Designing a nanobody against the flagellar protein FlgN

The target is FlgN from Christensenella, possibly a single domain of it: MIGMIIDILHQLSNMHREIYKVSLEKKEAIVQNDVQRVGEIVKTEWEILGQISDMEEKRLSVVRQIMNTGSKEDVHGPTLDDICKMTSPKEAGELESAAEELRLLVDEQKKINAENQALIGLHLDYMNYMTNVFLKEPQTSNIYGNSGEVEDEGLDNRGIIDSSV

The starting binder is a nanobody of 120 residues: QVQLQESGGGLVQPGGSLRLSCAASGSISNDNVMGWYRQAPGKQREQVATIYPFDYLEYADSVKGRFTISRDNAKNTVYLQMNSLKPEDTAVYYCNAKTFKTFGLITKSWGQGTQVTVSS

A model of the two together, with the target as the first chain:
């Protein structure tokens, strides 16, 4: 059970490395004003997000099995510390290392997402300005507040970032 | 979770047109992935059209050039304009929304479906 969580965390880290690379490509496409390529990359990002979401559901399922089989402290979901206390020092060290690695990757992803959102906002603001000057209605919709990664409080409090495994 | 309600289905002759609407309740915006799927009797549900952020559009090969997906953010509504309808387009059409709920998790919502029947 603990080994499954450690493996899941490593897989999540790999998926976050992948989506980070894709988000860097998106940054370049935005800077080049290559709208078609941005759209293609956004589709790829959503595909990887789907894989991450499936893996997070698997992690939550494994954590629930641990709680159901042995934990009497069920008012809150288990924290990383709670699970580490239930395992050997070696497994606890591996779990903590995997969780920290993922947390750092997620933090980097948050930064690139915020950069890309700001860059898109600047380009769309310019297009809206030019459209208003010529009295032409904008074609593009409001994409500026997209993804939700900027609003961390609305994000999963039960995720790895919140120290839950 | 977003609730979705489809409308605009019905009976139409081959070559005709219909416009499906999907009204969303709750929080939905341009940063959601919205789509139309269909399920014919005895077949699996298949993608018809998807609209991604930045208006990147994806269509099933069987509907390219005939169907157009669009959205109206002011009305919180997604549309499917179906032209040059064929009998093989007969199906229940479902609206779908993928919403980023939490960091790393996606919520998927489905409507109840609307029947489209193409027959002479």
């Amino acid at each position: 059970m603990i080994g499954m969580i450690i493996d899941i965390l490593h897989q999540l880290s790999n998926m976050h490395r992948e989506i980070y690379k894709v988000s860097l490509e998106k940054k370049e496409a935005i800077v080049q004003n290559d709208v078609q390529r941005v759209g293609e990359i956004v589709k790829t990002e959503w595909e990887i997000l789907g894989q991450i979401s499936d893996m997070e559901e698997k992690r939550l399922s494994v954590v629930r099995q641990i709680m159901n089989t042995g934990s009497k402290e069920d008012v809150h979901g288990p924290t990383l510390d709670d699970i580490c206390k239930m395992t050997s020092p070696k497994e606890a060290g591996e779990l903590e290392s995997a969780a920290e690695e993922l947390r750092l990757l997620v933090d980097e992803q948050k930064k690139i997402n915020a950069e890309n959102q700001a860059l898109i906002g600047l380009h769309l603001d310019y297009m809206n300005y030019m459209t208003n000057v010529f009295l032409k209605e904008p074609q593009t919709s409001n994409i500026y507040g997209n993804s939700g990664e900027v609003e961390d409080e609305g994000l999963d409090n039960r995720g790895i970032i919140d120290s839950s495994v | 979770q977003v609730q979705l309600q489809e409308s605009g289905g019905g009976l139409v002759q081959p070559g005709g047109s219909l416009r499906l609407s999907c009204a969303a309740s709750g929080s939905i915006s341009n940063d959601n992935v919205m789509g139309w799927y269909r399920q014919a009797p005895g077949k699996q549900r298949e993608q018809v059209a998807t609209i991604y952020p930045f208006d990147y559009l994806e269509y099933a090969d069987s509907v390219k050039g005939r169907f157009t997906i669009s959205r109206d953010n002011a009305k919180n509504t997604v549309y499917l304009q179906m032209n040059s309808l064929k009998p093989e387009d007969t199906a229940v059409y479902y609206c779908n929304a993928k919403t980023f709920k939490t960091f790393g998790l996606i919520t998927k919502s489905w409507g109840q479906g609307t029947q489209v029947t193409v027959s002479s």

The site is a helical surface of FlgN. The nanobody's CDR2 loop covers target Val38 through Lys43 and reaches Ile120, CDR1 touches target Trp46, and CDR3 lies along the target from Trp46 to Glu56. Residues are numbered sequentially along each chain, without an antibody numbering scheme.

Every structure and binding verdict here comes from computation, not from experiment. Each candidate is made from the best design so far, called the parent, and compared with it.

1. Binder Tyr56, in CDR2, rests against target Gly39, Glu40 and Lys43. What does Y56D do? Prediction: binding is weaker. The model cannot place this candidate reliably. Aspartate might pair with Lys43, but it gives up a broad ring and brings negative charge near Glu40, which may cost more.

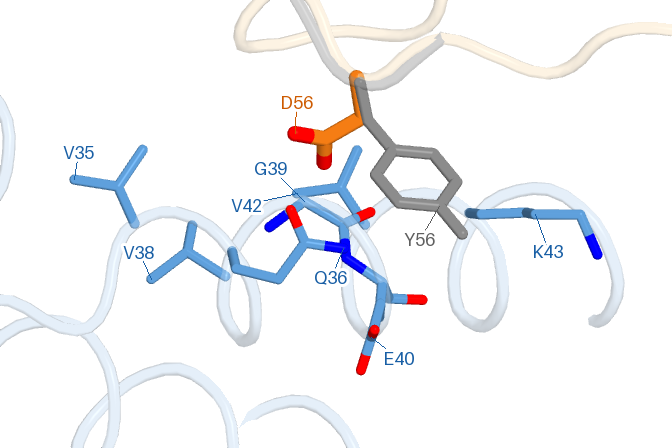
Y56D overlaid on the parent's pose near target Gly39, Glu40 and Lys43, with the old side chain gray, the new one orange and target residues blue. Each close-up shows one of several predicted models, with close polar atoms joined by dashes; the text goes by what most predictions agree on, which may be fewer bonds.

2. Binder Val33, in CDR1, touches target Trp46. How does the longer side chain of V33M fare? Prediction: the mutation is computed to be unfavorable. No dependable pose emerges, but the space beside Trp46 may suit compact valine better than flexible methionine.

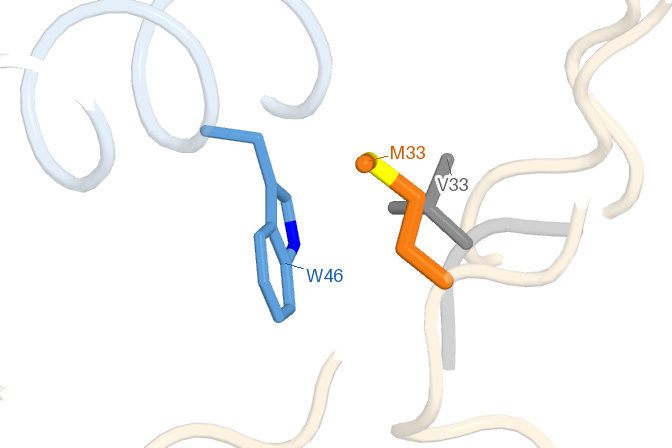
V33M beside target Trp46.

3. In CDR3, binder Phe100 contacts target Leu49 and Leu155. What follows from F100L? Prediction: the candidate binds more tightly in the model and becomes the parent. The pose shifts, and Leu100 meets target Trp46 and Leu49, while binder Leu105 leaves target Ser53. Leucine probably fits this hydrophobic patch more closely than a flat ring does.

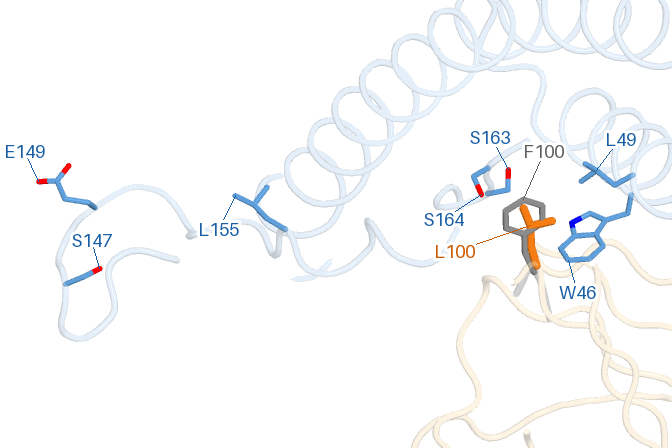
F100L with target Trp46, Leu49 and Leu155.

4. Binder Pro53, in CDR2, sits on target Val42. What happens with P53Y? Prediction: binding is far weaker. The complex has no trustworthy arrangement. Proline restricts the backbone, so replacing it may disturb the loop's shape.

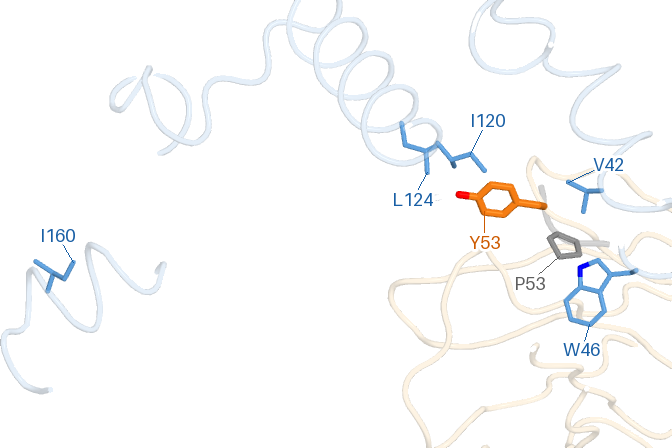
P53Y near target Val42, Trp46 and Ile120.

5. Binder Tyr52 touches target Lys43 and Trp46, binder Tyr56 covers Gly39, Glu40 and Lys43, and binder Glu58 forms a salt bridge with that lysine. In CDR3, Gly104 grazes target Leu49, Ile52 and Ser53. What does Y52F/Y56Q/E58D/G104F do? Prediction: the set is expected to reduce affinity. Phe52 and Gln56 keep the old partners and Phe104 reaches target His16, but the shorter Asp58 makes no salt bridge. In the shifted pose, binder Phe54 trades target Ile120 for Gly39, and binder Ile106 stops packing against target Ser53. No single mutation can be blamed.

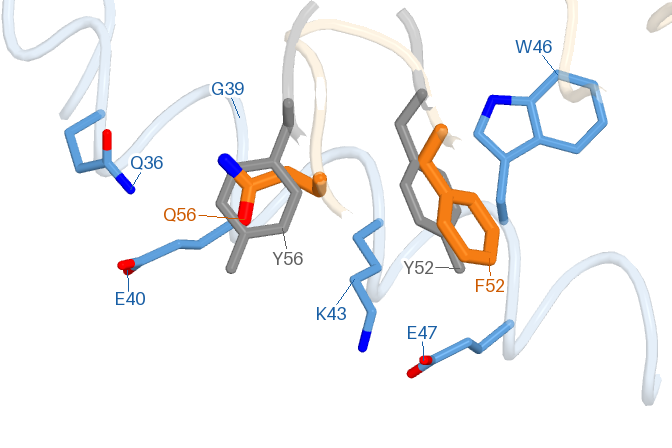
Y56Q and Y52F around target Glu40, Lys43 and Trp46.

6. Binder Asn30 has no lasting contact, Phe54 lies among target Val38, Val42, Ile120, Ile160 and Ile161, and binder Tyr56 covers the Lys43 patch. Binder Ile106 lies against target Trp46, Leu49 and Ser53, its backbone hydrogen bonded to the serine. How does N30F/F54K/Y56H/I106F compare? Prediction: it is computed to be strongly unfavorable. No reliable pose results. Putting charged lysine among hydrophobic side chains is one plausible cause, though the mutations cannot be separated.

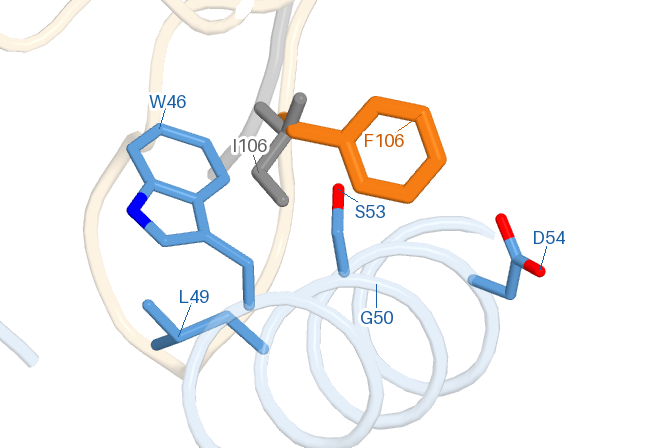
I106F overlaid on the parent's pose beside target Trp46, Leu49 and Ser53.

7. Binder Phe54 still occupies the hydrophobic cluster around target Val38, Val42 and Ile120. What is the effect of F54V? Prediction: the mutation is expected to enhance affinity, and it is carried forward. Val54 touches only target Val42, while the nanobody moves and its Leu105 gains contact with target Glu56. The contacts do not readily explain the gain; perhaps a smaller side chain lets the whole interface settle.

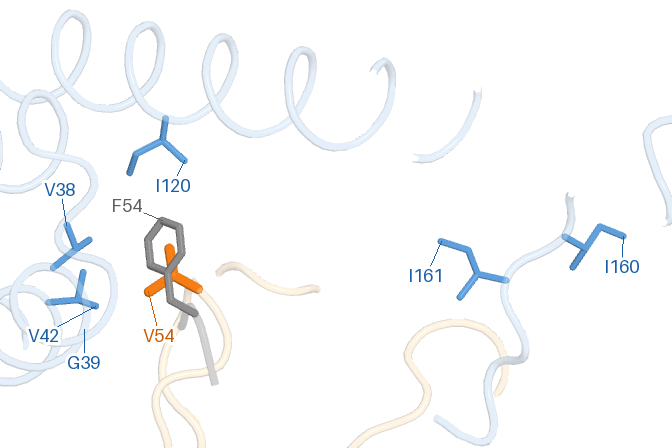
F54V among target Val38, Val42, Ile120, Ile160 and Ile161.

8. Binder Asp55 and Phe103 have no consistent partners, Thr99 brushes target Trp46, and binder Gly104 skims target Leu49, Ile52 and Ser53. What comes of D55N/T99Q/F103G/G104F? Prediction: computed binding is stronger, making this the new parent. In an adjusted pose, Phe104 nestles against target His16, Leu49, Ile52 and Val106. Binder Asn55 stays free, while Gln99 and Gly103 only graze target Trp46 and Glu56, respectively. Filling a largely hydrophobic pocket with the new ring is the likeliest explanation, but G104F is not tested alone and was also part of candidate 5.

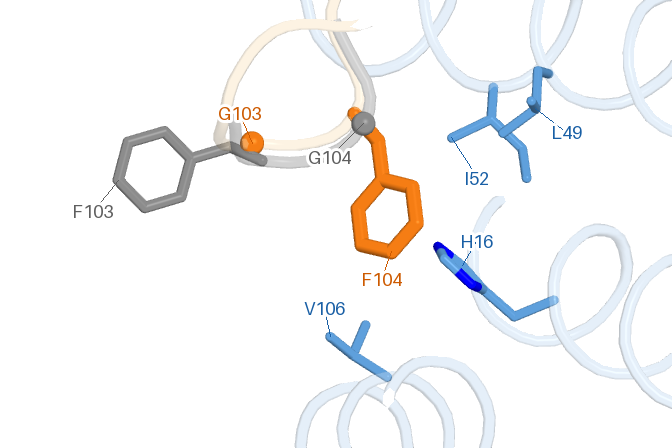
G104F and F103G with target His16, Leu49, Ile52 and Val106.

9. Binder Ser29, in CDR1, makes no persistent contact with FlgN. Does S29T matter? Prediction: affinity is essentially unchanged, and the parent stays. The pose moves, but Thr29 also finds no partner, as seems reasonable for a conservative change outside the interface.

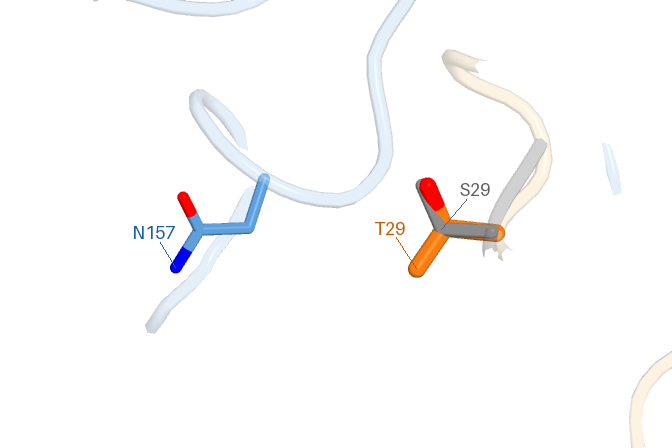
S29T near target Asn157, with the parent overlaid on the new pose.

10. Binder Pro53 now contacts both target Val42 and Trp46. What does P53D bring? Prediction: this candidate binds more weakly in the model. Asp53 hardly reaches either residue. As the pose shifts, binder Tyr52 picks up Val42 and binder Leu100 loses Trp46. A carboxylate is probably a poor substitute for a rigid, nonpolar ring here.

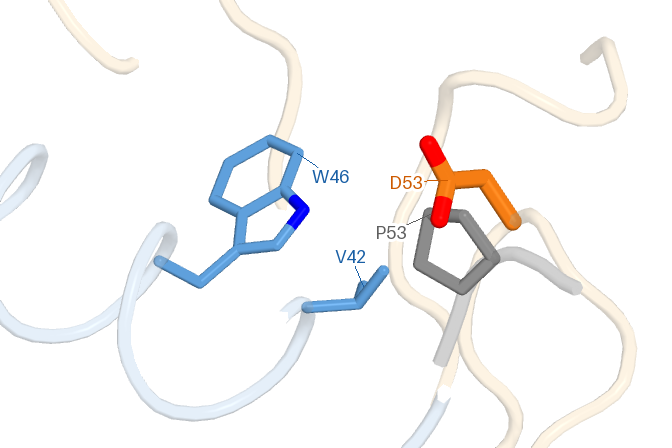
P53D beside target Val42 and Trp46.

11. Binder Val33 touches target Trp46, binder Tyr52 meets Lys43 and Trp46, binder Val54 meets Val42 and Ile120, and binder Leu105 leans on target Glu56. How does V33I/Y52L/V54L/L105Y fare? Prediction: affinity is expected to fall sharply. The nanobody repositions, with Ile33 adding target Val42, Leu52 on target Gly39, Val42 and Lys43, and Leu54 on target Val35, Val38, Ile120 and Leu124. Binder Tyr105 has no stable partner. Despite other new contacts, binder Pro53 loses target Trp46 and binder Tyr56 loses target Glu40 and Lys43, suggesting that extra hydrophobic contact cannot replace the original arrangement.

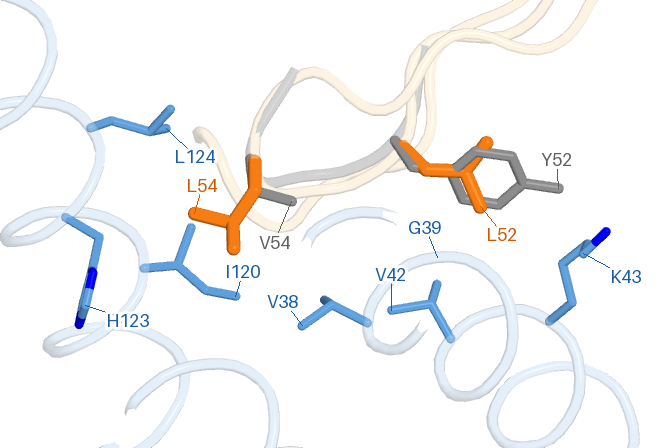
V54L and Y52L near target Val42, Lys43 and Ile120, with the parent overlaid on the new pose.

12. Binder Tyr52, Pro53 and Leu100 surround target Trp46, while binder Phe104 fills the pocket by target His16. What does Y52K/P53I/L100F/F104Y do? Prediction: the combination is computed to be highly unfavorable. It yields no credible pose, so the cause is uncertain. It does undo F100L, remove the proline and put a positive charge near target Lys43.

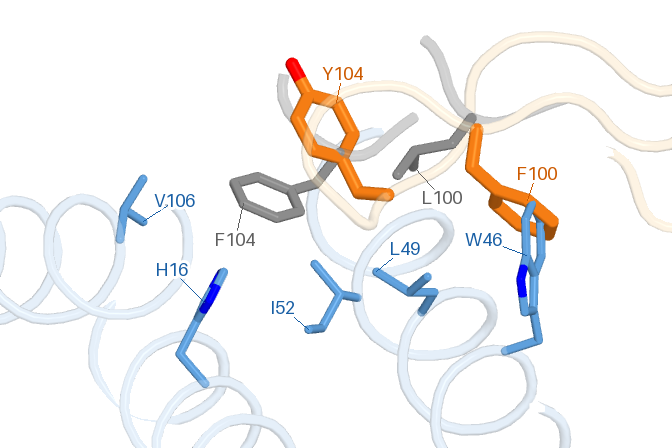
F104Y and L100F overlaid on the parent's pose near target His16, Trp46 and Leu49.

13. Binder Tyr52, Tyr56 and Glu58 all contact target Lys43, and binder Leu105 touches target Glu56. What is the result of Y52D/Y56M/E58D/L105I? Prediction: binding is much weaker. The model settles on no clear placement. Removing both rings while shortening the salt bridge partner may dismantle the grip on Lys43.

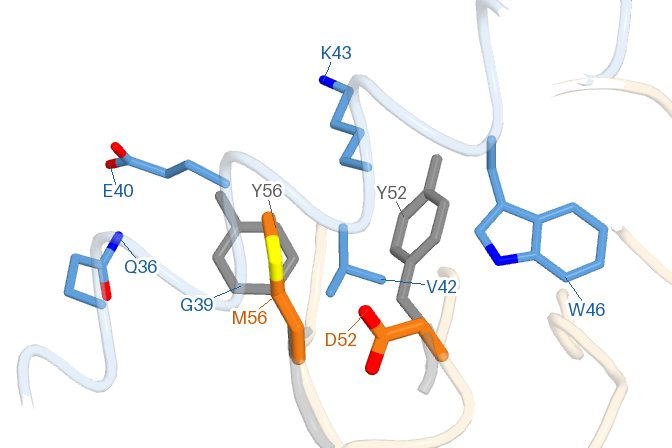
Y56M and Y52D overlaid on the parent's pose near target Glu40, Lys43 and Trp46.

14. Binder Ile106 lies on target Trp46, Leu49 and Ser53. How does I106R compare? Prediction: the mutation is expected to reduce affinity. Arg106 keeps the backbone hydrogen bond to Ser53, adds a hydrogen bond to the backbone of Trp46, and touches target Trp46, Leu49 and Gly50. Binder Lys98 also gains Trp46, but the shift takes binder Val54 off target Val42 and binder Phe104 off target Ile52. Accommodating a long, charged side chain seems to cost packing elsewhere.

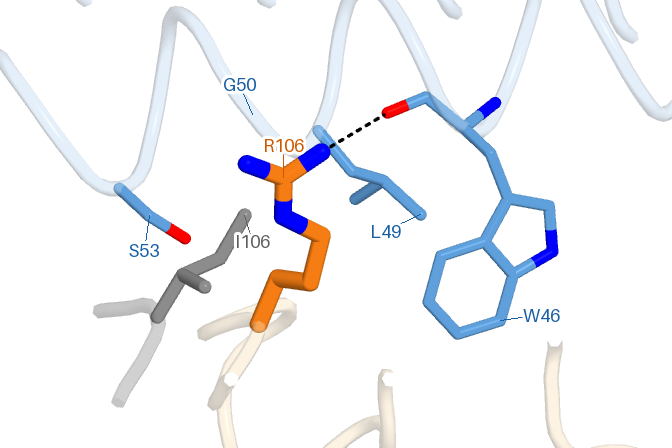
I106R with target Trp46, Leu49, Gly50 and Ser53.

15. Binder Pro53 offers a small nonpolar surface to target Val42 and Trp46. What happens with P53V, which is similar in size? Prediction: the candidate is modelled to bind far more weakly. The pose changes, and Val53 merely brushes target Val42, Asp162 and Ser163. This suggests that proline's backbone geometry matters beyond its hydrophobicity.

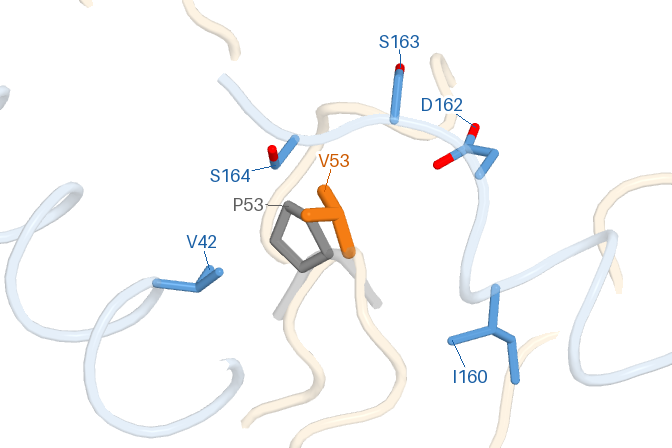
P53V near target Val42, Asp162 and Ser163, with the parent overlaid on the new pose.

16. Binder Tyr56 spans target Gly39, Glu40 and Lys43. What does Y56L change? Prediction: computed affinity drops steeply. Leu56 retains only Gly39, and binder Val54 loses target Val42. A broad ring probably covers the exposed glycine and the neighboring side chains in a way that neither leucine nor aspartate can.

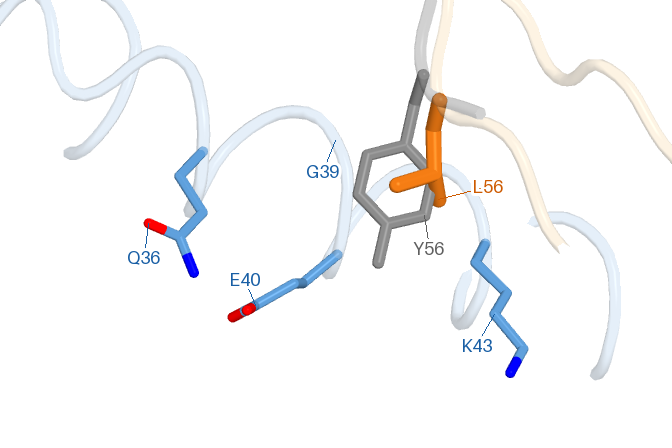
Y56L beside target Gly39, Glu40 and Lys43.

17. With binder Pro53 still against target Val42 and Trp46, what does P53K do? Prediction: the mutation is computed to be unfavorable. Lys53 hydrogen bonds to target Gln117 in a shifted pose, and binder Leu105 gains target Glu57. However, binder Leu100 loses target Trp46 and binder Phe104 loses target Leu49. Again, proline may be holding a loop shape on which the wider interface depends.

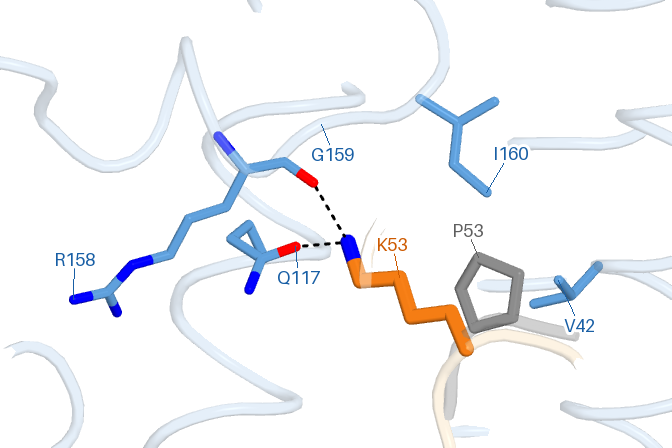
P53K near target Val42 and Gln117, with the parent overlaid on the new pose.

The best design is candidate 8, carrying F54V/D55N/T99Q/F100L/F103G/G104F. Its predicted binding is far stronger than that of the starting nanobody, and confidence in its modelled interface is moderate.

Its sequence is: QVQLQESGGGLVQPGGSLRLSCAASGSISNDNVMGWYRQAPGKQREQVATIYPVNYLEYADSVKGRFTISRDNAKNTVYLQMNSLKPEDTAVYYCNAKQLKTGFLITKSWGQGTQVTVSS

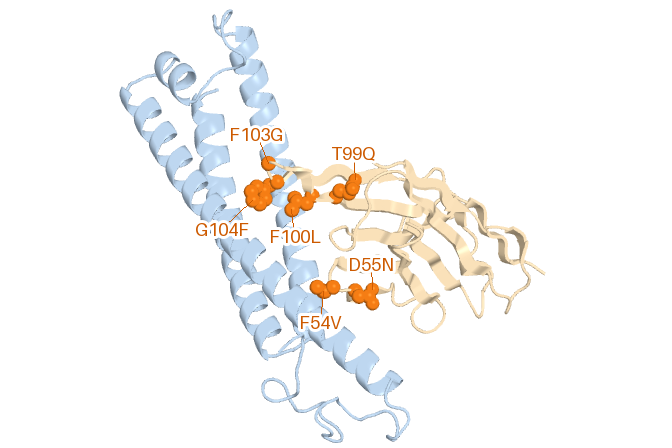
The final complex, with the target pale blue, the binder pale orange and side chains that differ from the start shown as orange spheres.

The predictions favor a binder that surrounds target Val42, Trp46 and Leu49 with modestly sized nonpolar side chains: Val33, Pro53, Val54, Leu100 and Ile106, the last also hydrogen bonding through its backbone to target Ser53. On one side, they favor keeping binder Tyr52 and Tyr56 against target Lys43, with binder Glu58 long enough to form the salt bridge, although only Tyr56 is tested alone. On the other side, the best design puts aromatic Phe104 against target His16, Leu49, Ile52 and Val106, a feature whose benefit is inferred from a combined change.

The predictions argue against replacing binder Pro53, removing the ring at position 56, lengthening Val33 to methionine, or adding charge at positions 53, 56 and 106. On this surface, fit appears to count for more than bulk or extra hydrogen bonds: at binder positions 54 and 100, a smaller aliphatic side chain is predicted to bind better than phenylalanine.